# Mutating a minibinder against an Alcanivorax OmpH family protein

The target is an OmpH family outer membrane protein from Alcanivorax.

Target sequence: MMKKWIAVFAVMLPALAMAESRVGVIDPIGALQAADNVKSRMSALEKELGADEQRLNSLRQEVGKMQEKMQKEGMTMSSDQQEQMQTEGQQKMIEIQSLQRKLQKRANDAQRELLQEMEPKLQSAVAEVAKKENLDLVVSAQAVIYTKPDLDITEAVTKQLNKMK

Starting binder sequence: SSPEERARELADELIALIENPVKFDQKRYKELNDELMEILKGNKRDPTVKRIGREVLKESQENGVGSPAVVLLQLRLQGV

Structure prediction before any mutation:
């Protein structure tokens, strides 16, 4: 009697020792991109860069038209006209390169600024969502081959991020 | 088509926009880049798709185009 009861008890003990971990899956970049702060920062960046981007696009179009004109009409242009067009084109290319460098630097700075502010907020938001949902572990979707949709906490983390301002 | 084929198609069109200043369209660039971003999101472990994305990023940065979209593409590829 007691030995059979002990065997049943022993079977139940492994089940208790094997309590399952509760896991969440997050797309961290997706959570950030959907956050109001990040959307606002991207809109502000677009406005900040707008004039330089418009000027760059204008210059590119002007150089393209000059190249087409040289190709179509170069044989009927004088040497002086060709030289003047080449000089003007070179000046425009210098401004294009200057604007490209300016835009590249600003984009790199914007990324750094965004991550410096948002990375610790993301970590805090993930921890808060994990606490609310009793999760033991949260993994990046990049590390996961398959997940059930109900393990995905990306939207919940975005909502938490939006509360932290 | 496969995610790799679609990513290649998007990248070819994006690069063509960058290389043709007369026809460059910032709105079209953003639309294509957003679709490429969705393919990267859905194919996080595919090295071919990631390589294609890095190619677009490099060309965009070298040409100073699509600044808000380029920031988001760069973040997606860094794997924060």
């Amino acid at each position: 009697m007691m030995k059979k009861w002990i065997a049943v008890f022993a079977v139940m003990l492994p089940a208790l020792a094997m309590a399952e971990s509760r896991v969440g899956v997050i797309d961290p970049i997706g959570a950030l991109q959907a956050a109001d702060n990040v959307k606002s920062r991207m809109s502000a960046l677009e406005k900040e860069l707008g004039a330089d981007e418009q000027r760059l696009n204008s210059l590119r179009q002007e150089v393209g038209k000059m190249q087409e004109k040289m190709q179509k009409e170069g044989m009927t242009m004088s040497s002086d006209q060709q030289e003047q067009m080449q000089t003007e084109g070179q000046q425009k290319m210098i401004e294009i390169q200057s604007l490209q460098r300016k835009l590249q630097k600003r984009a790199n700075d914007a990324q750094r600024e965004l991550l410096q502010e948002m990375e610790p907020k993301l970590q805090s938001a993930v921890a808060e969502v994990a606490k609310k949902e009793n999760l033991d572990l949260v993994v990046s979707a990049q590390a996961v081959i398959y997940t059930k949709p109900d393990l995905d906490i990306t939207e919940a983390v975005t909502k938490q991020l939006n509360k932290m301002k | 088509s496969s995610p790799e084929e679609r990513a290649r198609e998007l990248a070819d069109e994006l690069i063509a926009l960058i290389e043709n200043p007369v026809k460059f369209d910032q709105k079209r660039y953003k639309e294509l880049n957003d679709e490429l971003m969705e393919i990267l999101k859905g194919n996080k472990r595919d090295p071919t798709v990631k390589r294609i994305g890095r190619e677009v990023l490099k060309e965009s940065q070298e040409n100073g185009v699509g600044s808000p979209a380029v920031v988001l593409l760069q973040l997606r590829l860094q794997g924060v």

All structures and changes in binding here are predicted, not measured.

## N63S+Q74F+Q78A

Problem: Would N63S+Q74F+Q78A make the modelled complex more or less stable?

Solution: Far less stable. In the starting binder, our first baseline, Q74 and Q78 hydrogen-bond to target Q111, and N63 makes a backbone hydrogen bond with target Q100. The mutant cannot be placed reliably, perhaps because Q111 loses those partners.

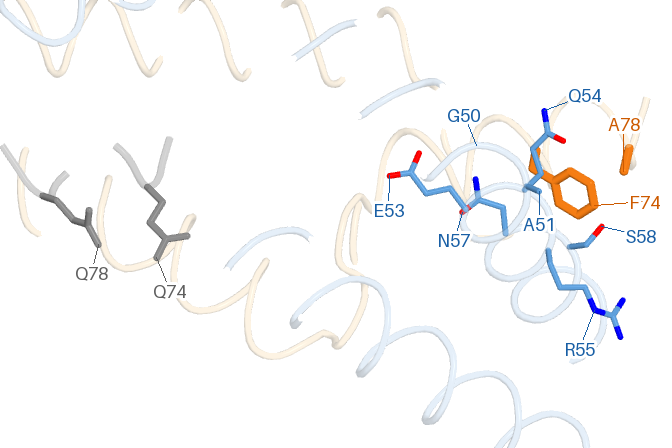
Q74F+Q78A overlaid on the baseline pose near target E53, Q54 and N57, with old side chains gray, new ones orange and target residues blue. The close-ups each come from a single predicted structure, whose polar contacts are dashed; only those that persist from model to model count as bonds in the text.

## K44H+G64L+L75S

Problem: True or false: K44H+G64L+L75S boosts predicted affinity.

Solution: False; it falls sharply. Binder K44 lies against target D27, A141 and Q142, and binder L75 against target I29, Q111 and L115. Serine probably covers that largely hydrophobic patch poorly, but no dependable pose emerges to confirm it.

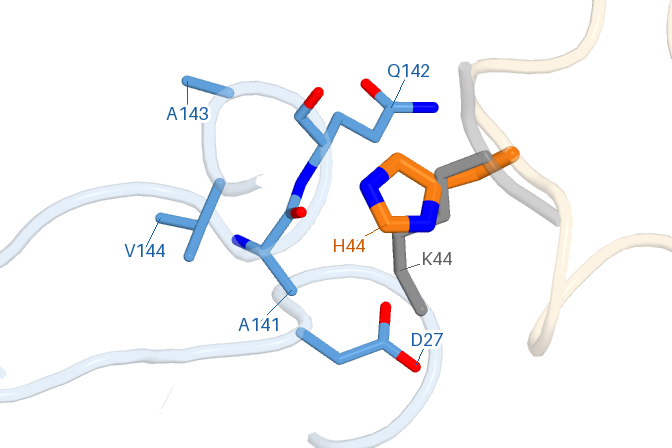
K44H overlaid on the baseline pose near target D27, A141 and Q142.

## K30R+K44L

Problem: Which way does predicted binding move with K30R+K44L?

Solution: Upward, and this design becomes the baseline. In binder helix 2, K30 has no lasting contact, whereas R30 forms a salt bridge with target E46. Binder loop residue L44 keeps lysine's contacts with target A141 and Q142 but leaves D27. Elsewhere, binder Q74 gains a hydrogen bond to target N108. Arginine's reach toward the acid plausibly helps, though neither mutation is tested alone.

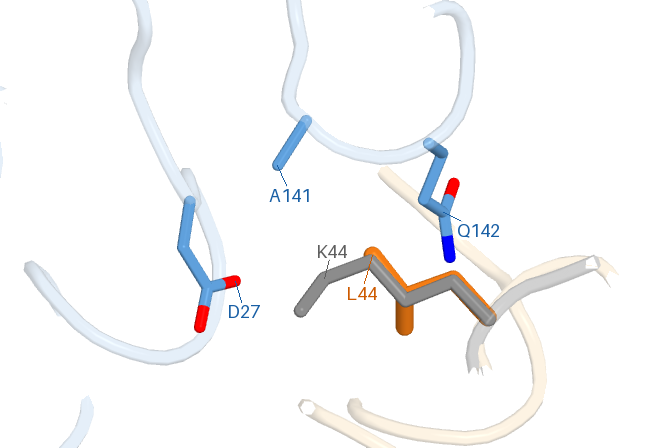
K44L beside target D27, A141 and Q142.

## Q61D+R76Y+Q78H

Problem: What does Q61D+R76Y+Q78H do to predicted affinity?

Solution: Lowers it greatly. In binder helix 4, R76 forms a salt bridge with target D27; tyrosine instead meets target M42 as the pose shifts. Binder positions 61 and 78 also let go of target Q104 and Q111, so several losses may contribute.

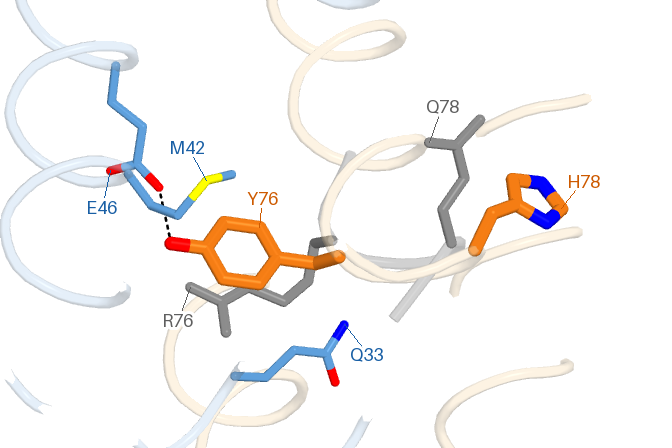
R76Y+Q78H near target Q33, M42 and E46, with the old binder overlaid on the new pose.

## N63F+R76K+Q78R

Problem: Should N63F+R76K+Q78R be avoided?

Solution: Yes, predicted binding drops steeply. Baseline N63, R76 and Q78 make polar contacts with target R60, D27 and Q111, respectively. Lysine preserves the charge at 76, yet the design's placement is uncertain, leaving the cause open.

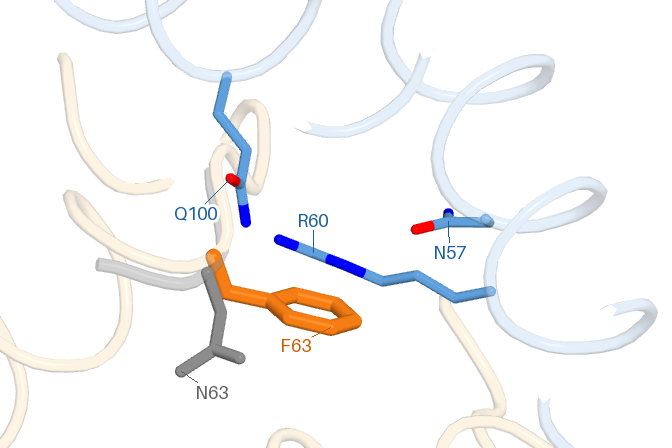
N63F beside target N57, R60 and Q100.

## R76Y+V80L

Problem: With R76Y+V80L, is the modelled complex more or less stable?

Solution: Less stable. Binder Y76 still touches target I29 but trades the salt bridge to D27 for a hydrogen bond. At the binder's C-terminus, L80 adds contacts with target P28 and L115. The extra packing apparently cannot offset losing the charge pair and binder Q74's bond to target N108.

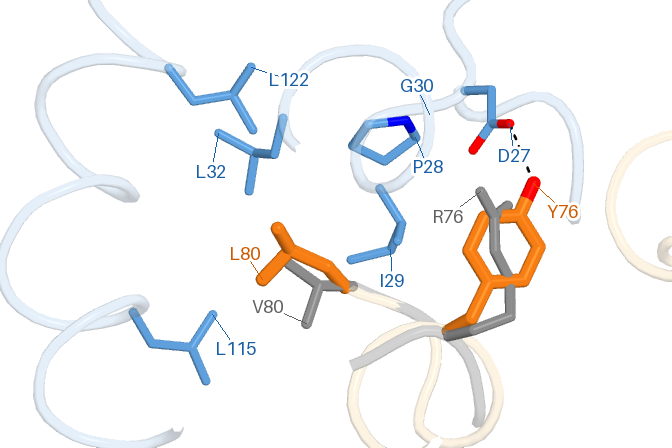
R76Y+V80L beside target D27, P28, I29 and L115.

## K41A+N63D+V70N

Problem: True or false: K41A+N63D+V70N raises computed affinity.

Solution: False; it goes far down, with no trustworthy pose. Of the original binder residues, only N63 engages firmly, hydrogen-bonding to target R60. Aspartate might seem suited to that arginine, so the contacts do not explain the result.

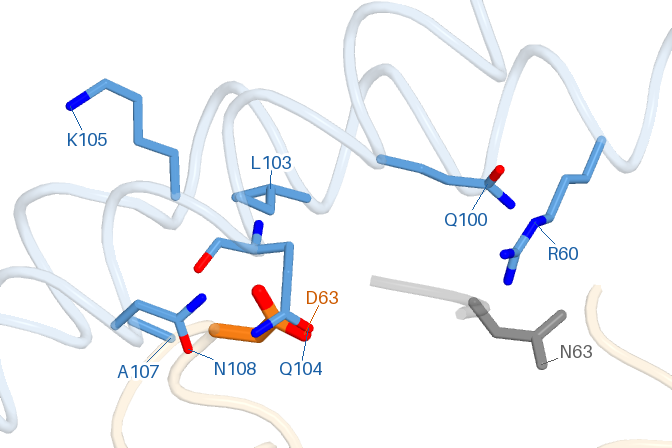
N63D overlaid on the baseline pose near target R60, Q100 and Q104.

## R45A+L75M

Problem: In which direction does R45A+L75M move predicted binding?

Solution: Downward. Binder loop residue R45 hydrogen-bonds to the backbone of target Q142 and rests on I145; alanine does neither. Binder M75 keeps target I29 but exchanges L115 for Q111 and L114. The lost loop anchor is a plausible cause, though the repacking may also matter.

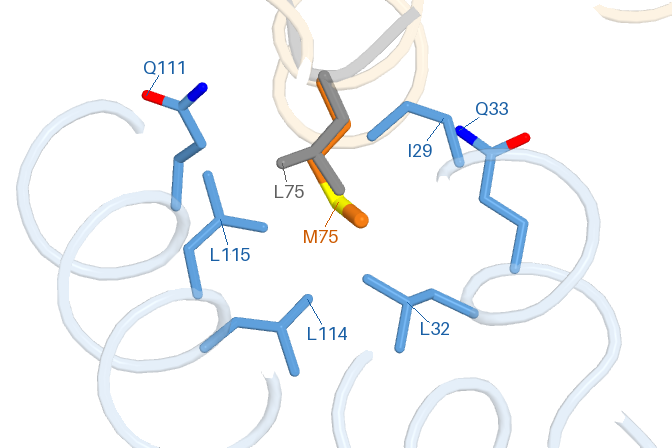
L75M beside target I29, Q111, L114 and L115.

## L44V+V80I

Problem: How does L44V+V80I affect computed affinity?

Solution: It falls heavily. Baseline L44 contacts target A141 and Q142, and baseline V80 contacts target I29. Valine may be too short at 44, but without a reliable pose, so large an effect from conservative mutations remains unexplained.

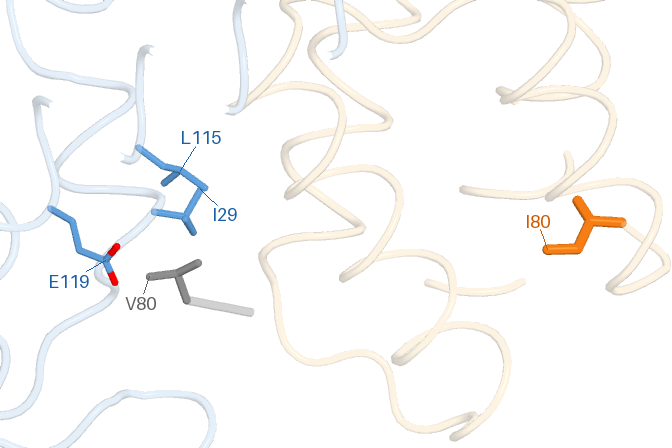
V80I overlaid on the baseline pose near target I29, L115 and E119.

## S67T+R76K

Problem: Is S67T+R76K a pair to avoid?

Solution: Yes, predicted binding is much weaker and the pose uncertain. Binder S67 only grazes target E53, while binder R76 pairs with target D27. Lysine may not reproduce arginine's hydrogen-bonding geometry, although threonine could share the blame.

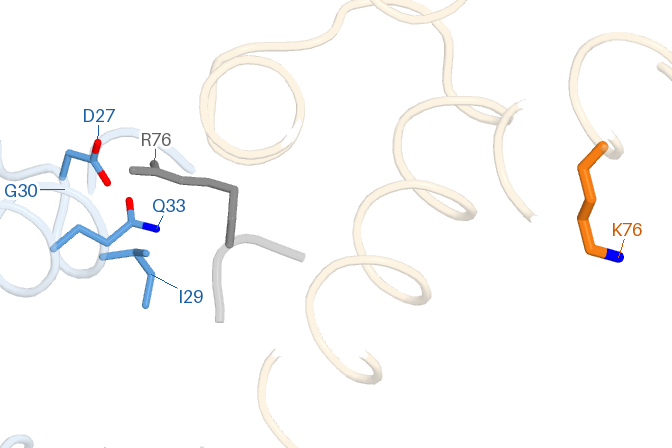
R76K overlaid on the baseline pose near target D27 and I29.

## K41R+G64M+L72M

Problem: Would K41R+G64M+L72M leave the modelled complex more or less stable?

Solution: Less stable. Binder R41, like lysine, hardly reaches target D27. Binder M64 adds packing against target Q100 and R101, while binder M72 touches target Q33 and M42 without the earlier backbone hydrogen bond to Q33. Contacts with target Q104 and N108 also disappear, possibly outweighing the gains.

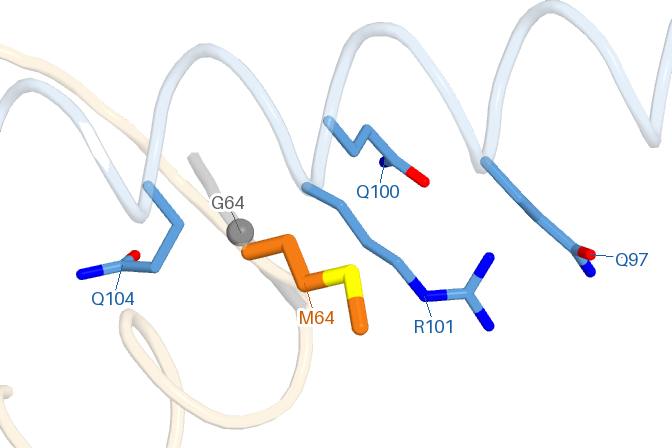
G64M near target Q100 and R101, with the old binder overlaid on the new pose.

## V65I+V80Y

Problem: True or false: V65I+V80Y improves predicted affinity.

Solution: False; it stays about level, and the baseline stands. Binder I65 merely brushes target R60. Binder Y80 spreads beyond target I29 onto P28, L115, E119 and L122, but contacts with target Q104 and N108 vanish. Gains and losses may cancel.

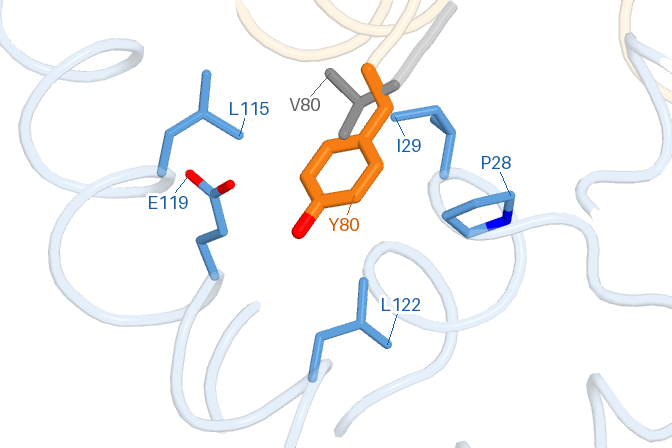
V80Y beside target P28, I29, L115, E119 and L122.

## S67I+V71I+L72Y

Problem: Where does predicted binding go with S67I+V71I+L72Y?

Solution: Far downward, with no convincing placement. Baseline V71 sits against target M42, A107 and Q111, and baseline L72 also meets M42. All three mutations enlarge side chains on binder helix 4, which may crowd this surface.

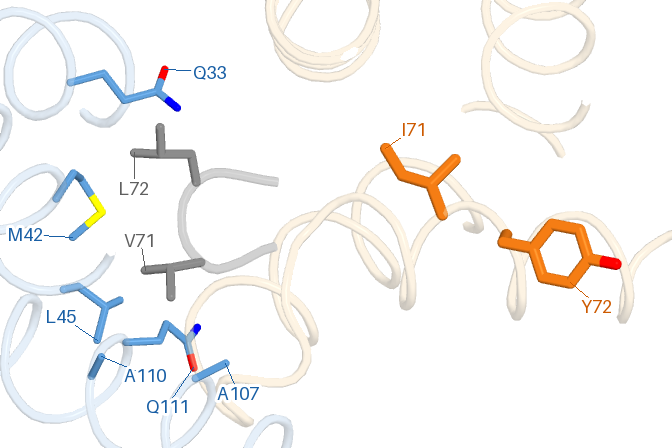
V71I+L72Y overlaid on the baseline pose near target M42, A107 and Q111.

## V22I+M37Q+L75Y

Problem: What does V22I+M37Q+L75Y do to computed affinity?

Solution: Lowers it severely. Binder V22 contacts target Q61, binder M37 skims target Q33, and binder L75 nestles against target I29 and L115. Tyrosine may be too bulky or polar there, but the mutant's pose is unresolved.

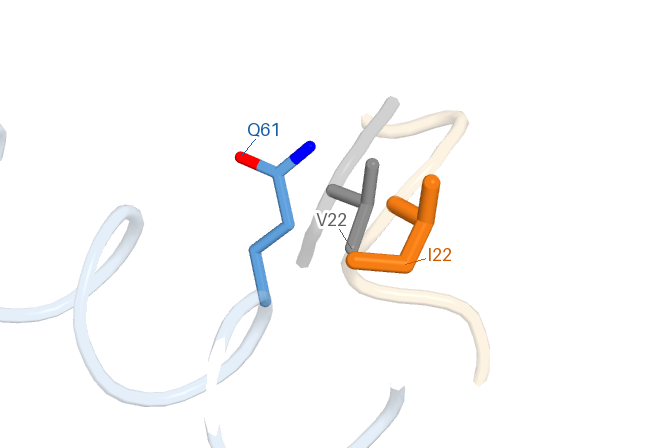
V22I overlaid on the baseline pose near target Q61.

## R30Y+E62S+R76N

Problem: Should R30Y+E62S+R76N be avoided?

Solution: Yes, predicted binding plunges. Replacing both binder arginines with neutral residues removes the salt bridges to target E46 and D27. Binder position 62 is marginal before and after, so the lost charge pairs are the likelier cause.

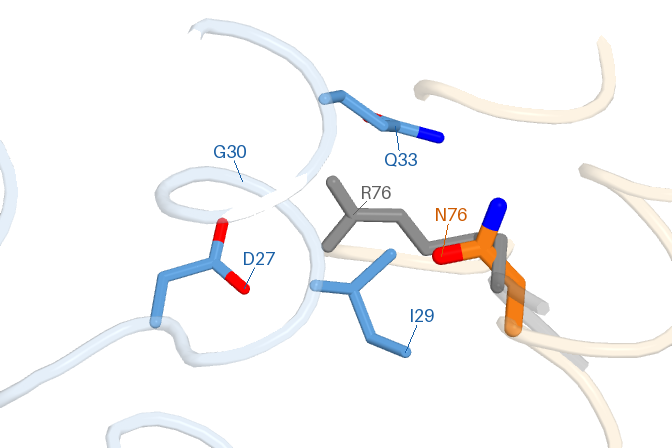
R76N beside target D27 and I29.

## N63H+V65S+L72Y

Problem: If the binder carries N63H+V65S+L72Y, is the modelled complex more or less stable?

Solution: Much less stable, with no clear pose. Baseline N63 bonds to target R60, and baseline L72 meets target Q33 and M42. Both designs containing L72Y fare badly, suggesting that the ring fits poorly, though neither isolates it.

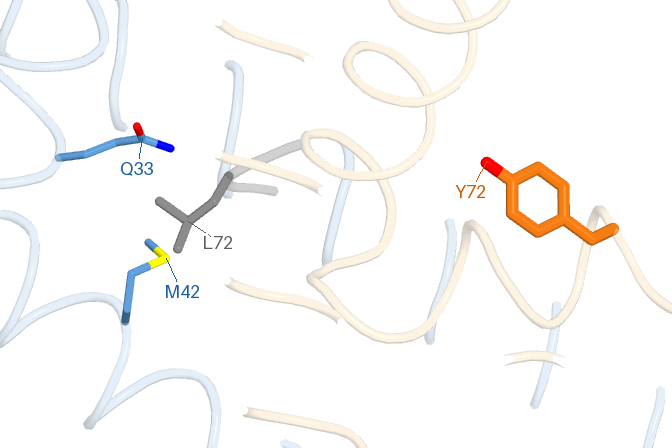
L72Y overlaid on the baseline pose near target Q33 and M42.

## G64N+L72K+Q74F

Problem: True or false: G64N+L72K+Q74F boosts computed affinity.

Solution: False; it drops drastically. L72K would bring a charge beside hydrophobic target M42, and Q74F removes the amide that bonds to target N108. Either could hurt, but the structure is too uncertain to tell.

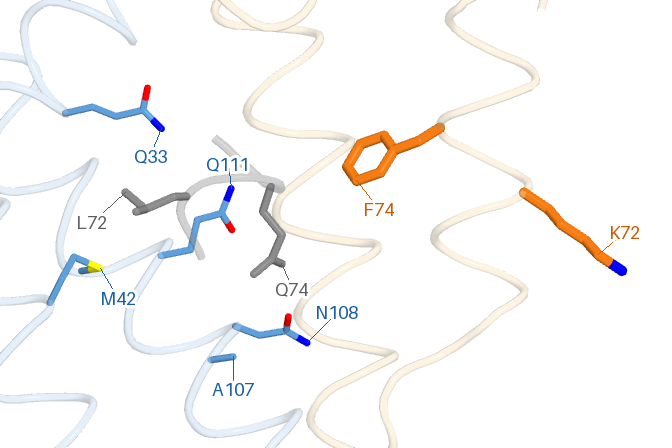
L72K+Q74F overlaid on the baseline pose near target M42, N108 and Q111.

## K41A+S67V+P68A

Problem: Which way does predicted binding move with K41A+S67V+P68A?

Solution: Upward, making this the new baseline. Where binder S67 only grazes target E53, V67 makes a backbone hydrogen bond with it and packs against target L103. Binder A68 keeps target L45 and E46 but leaves M42, and binder position 41 remains peripheral.

Binder Q26, M37 and L72 gain contacts with target E46, Q33 and V38, respectively, while some others lapse, including the bond to target N108. Valine's nonpolar surface and the removal of proline may seat helix 4 better, but no mutation can be credited alone.

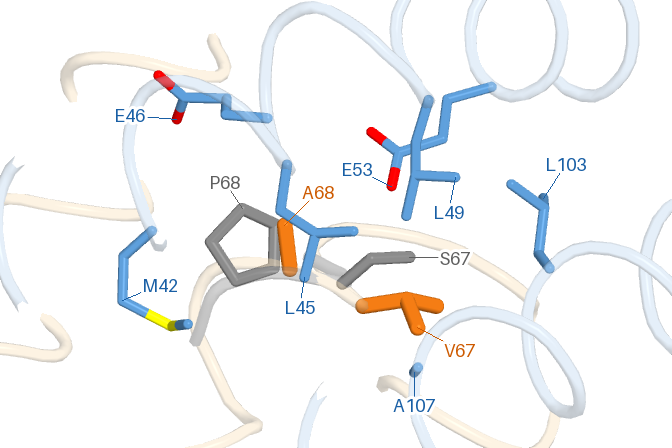
S67V+P68A beside target L45, E46, E53 and L103.

## The best design: K30R+K41A+K44L+S67V+P68A

Final binder sequence: SSPEERARELADELIALIENPVKFDQKRYRELNDELMEILAGNLRDPTVKRIGREVLKESQENGVGVAAVVLLQLRLQGV

This design is predicted to bind far better than the start, and its interface is modelled with confidence.

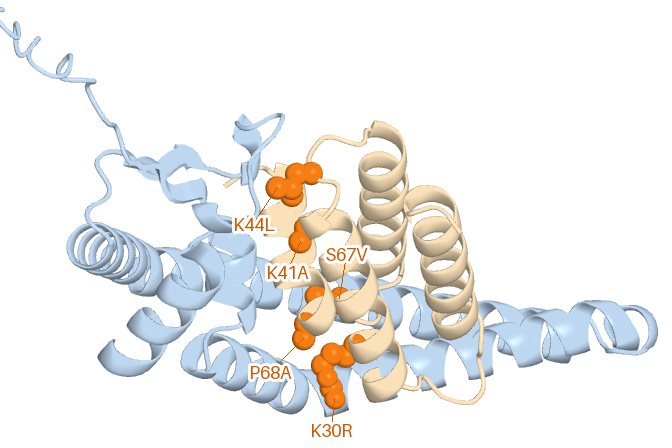
The final complex, with the target pale blue, the binder pale orange and side chains that differ from the start as orange spheres.

## What this target wants

The predictions favor a binder whose helix 4 presents small to medium aliphatic side chains. V67, A68, V71, L72 and L75 together cover target V38, M42, L45, L103, A107 and L115.

Around that core, they favor binder R30 and R76 opposite target E46 and D27, and binder L44 and R45 against target A141, Q142 and I145. Binder amides N63 and Q74, near target R60 and Q111, also seem worth keeping.

They disfavor designs that replace binder R76 or N63, strip away R45, put tyrosine or lysine at 72, or put serine or tyrosine at 75. Designs with more bulk at 80 add contacts without a predicted gain. Because the mutations always come in groups, each of these preferences remains an inference.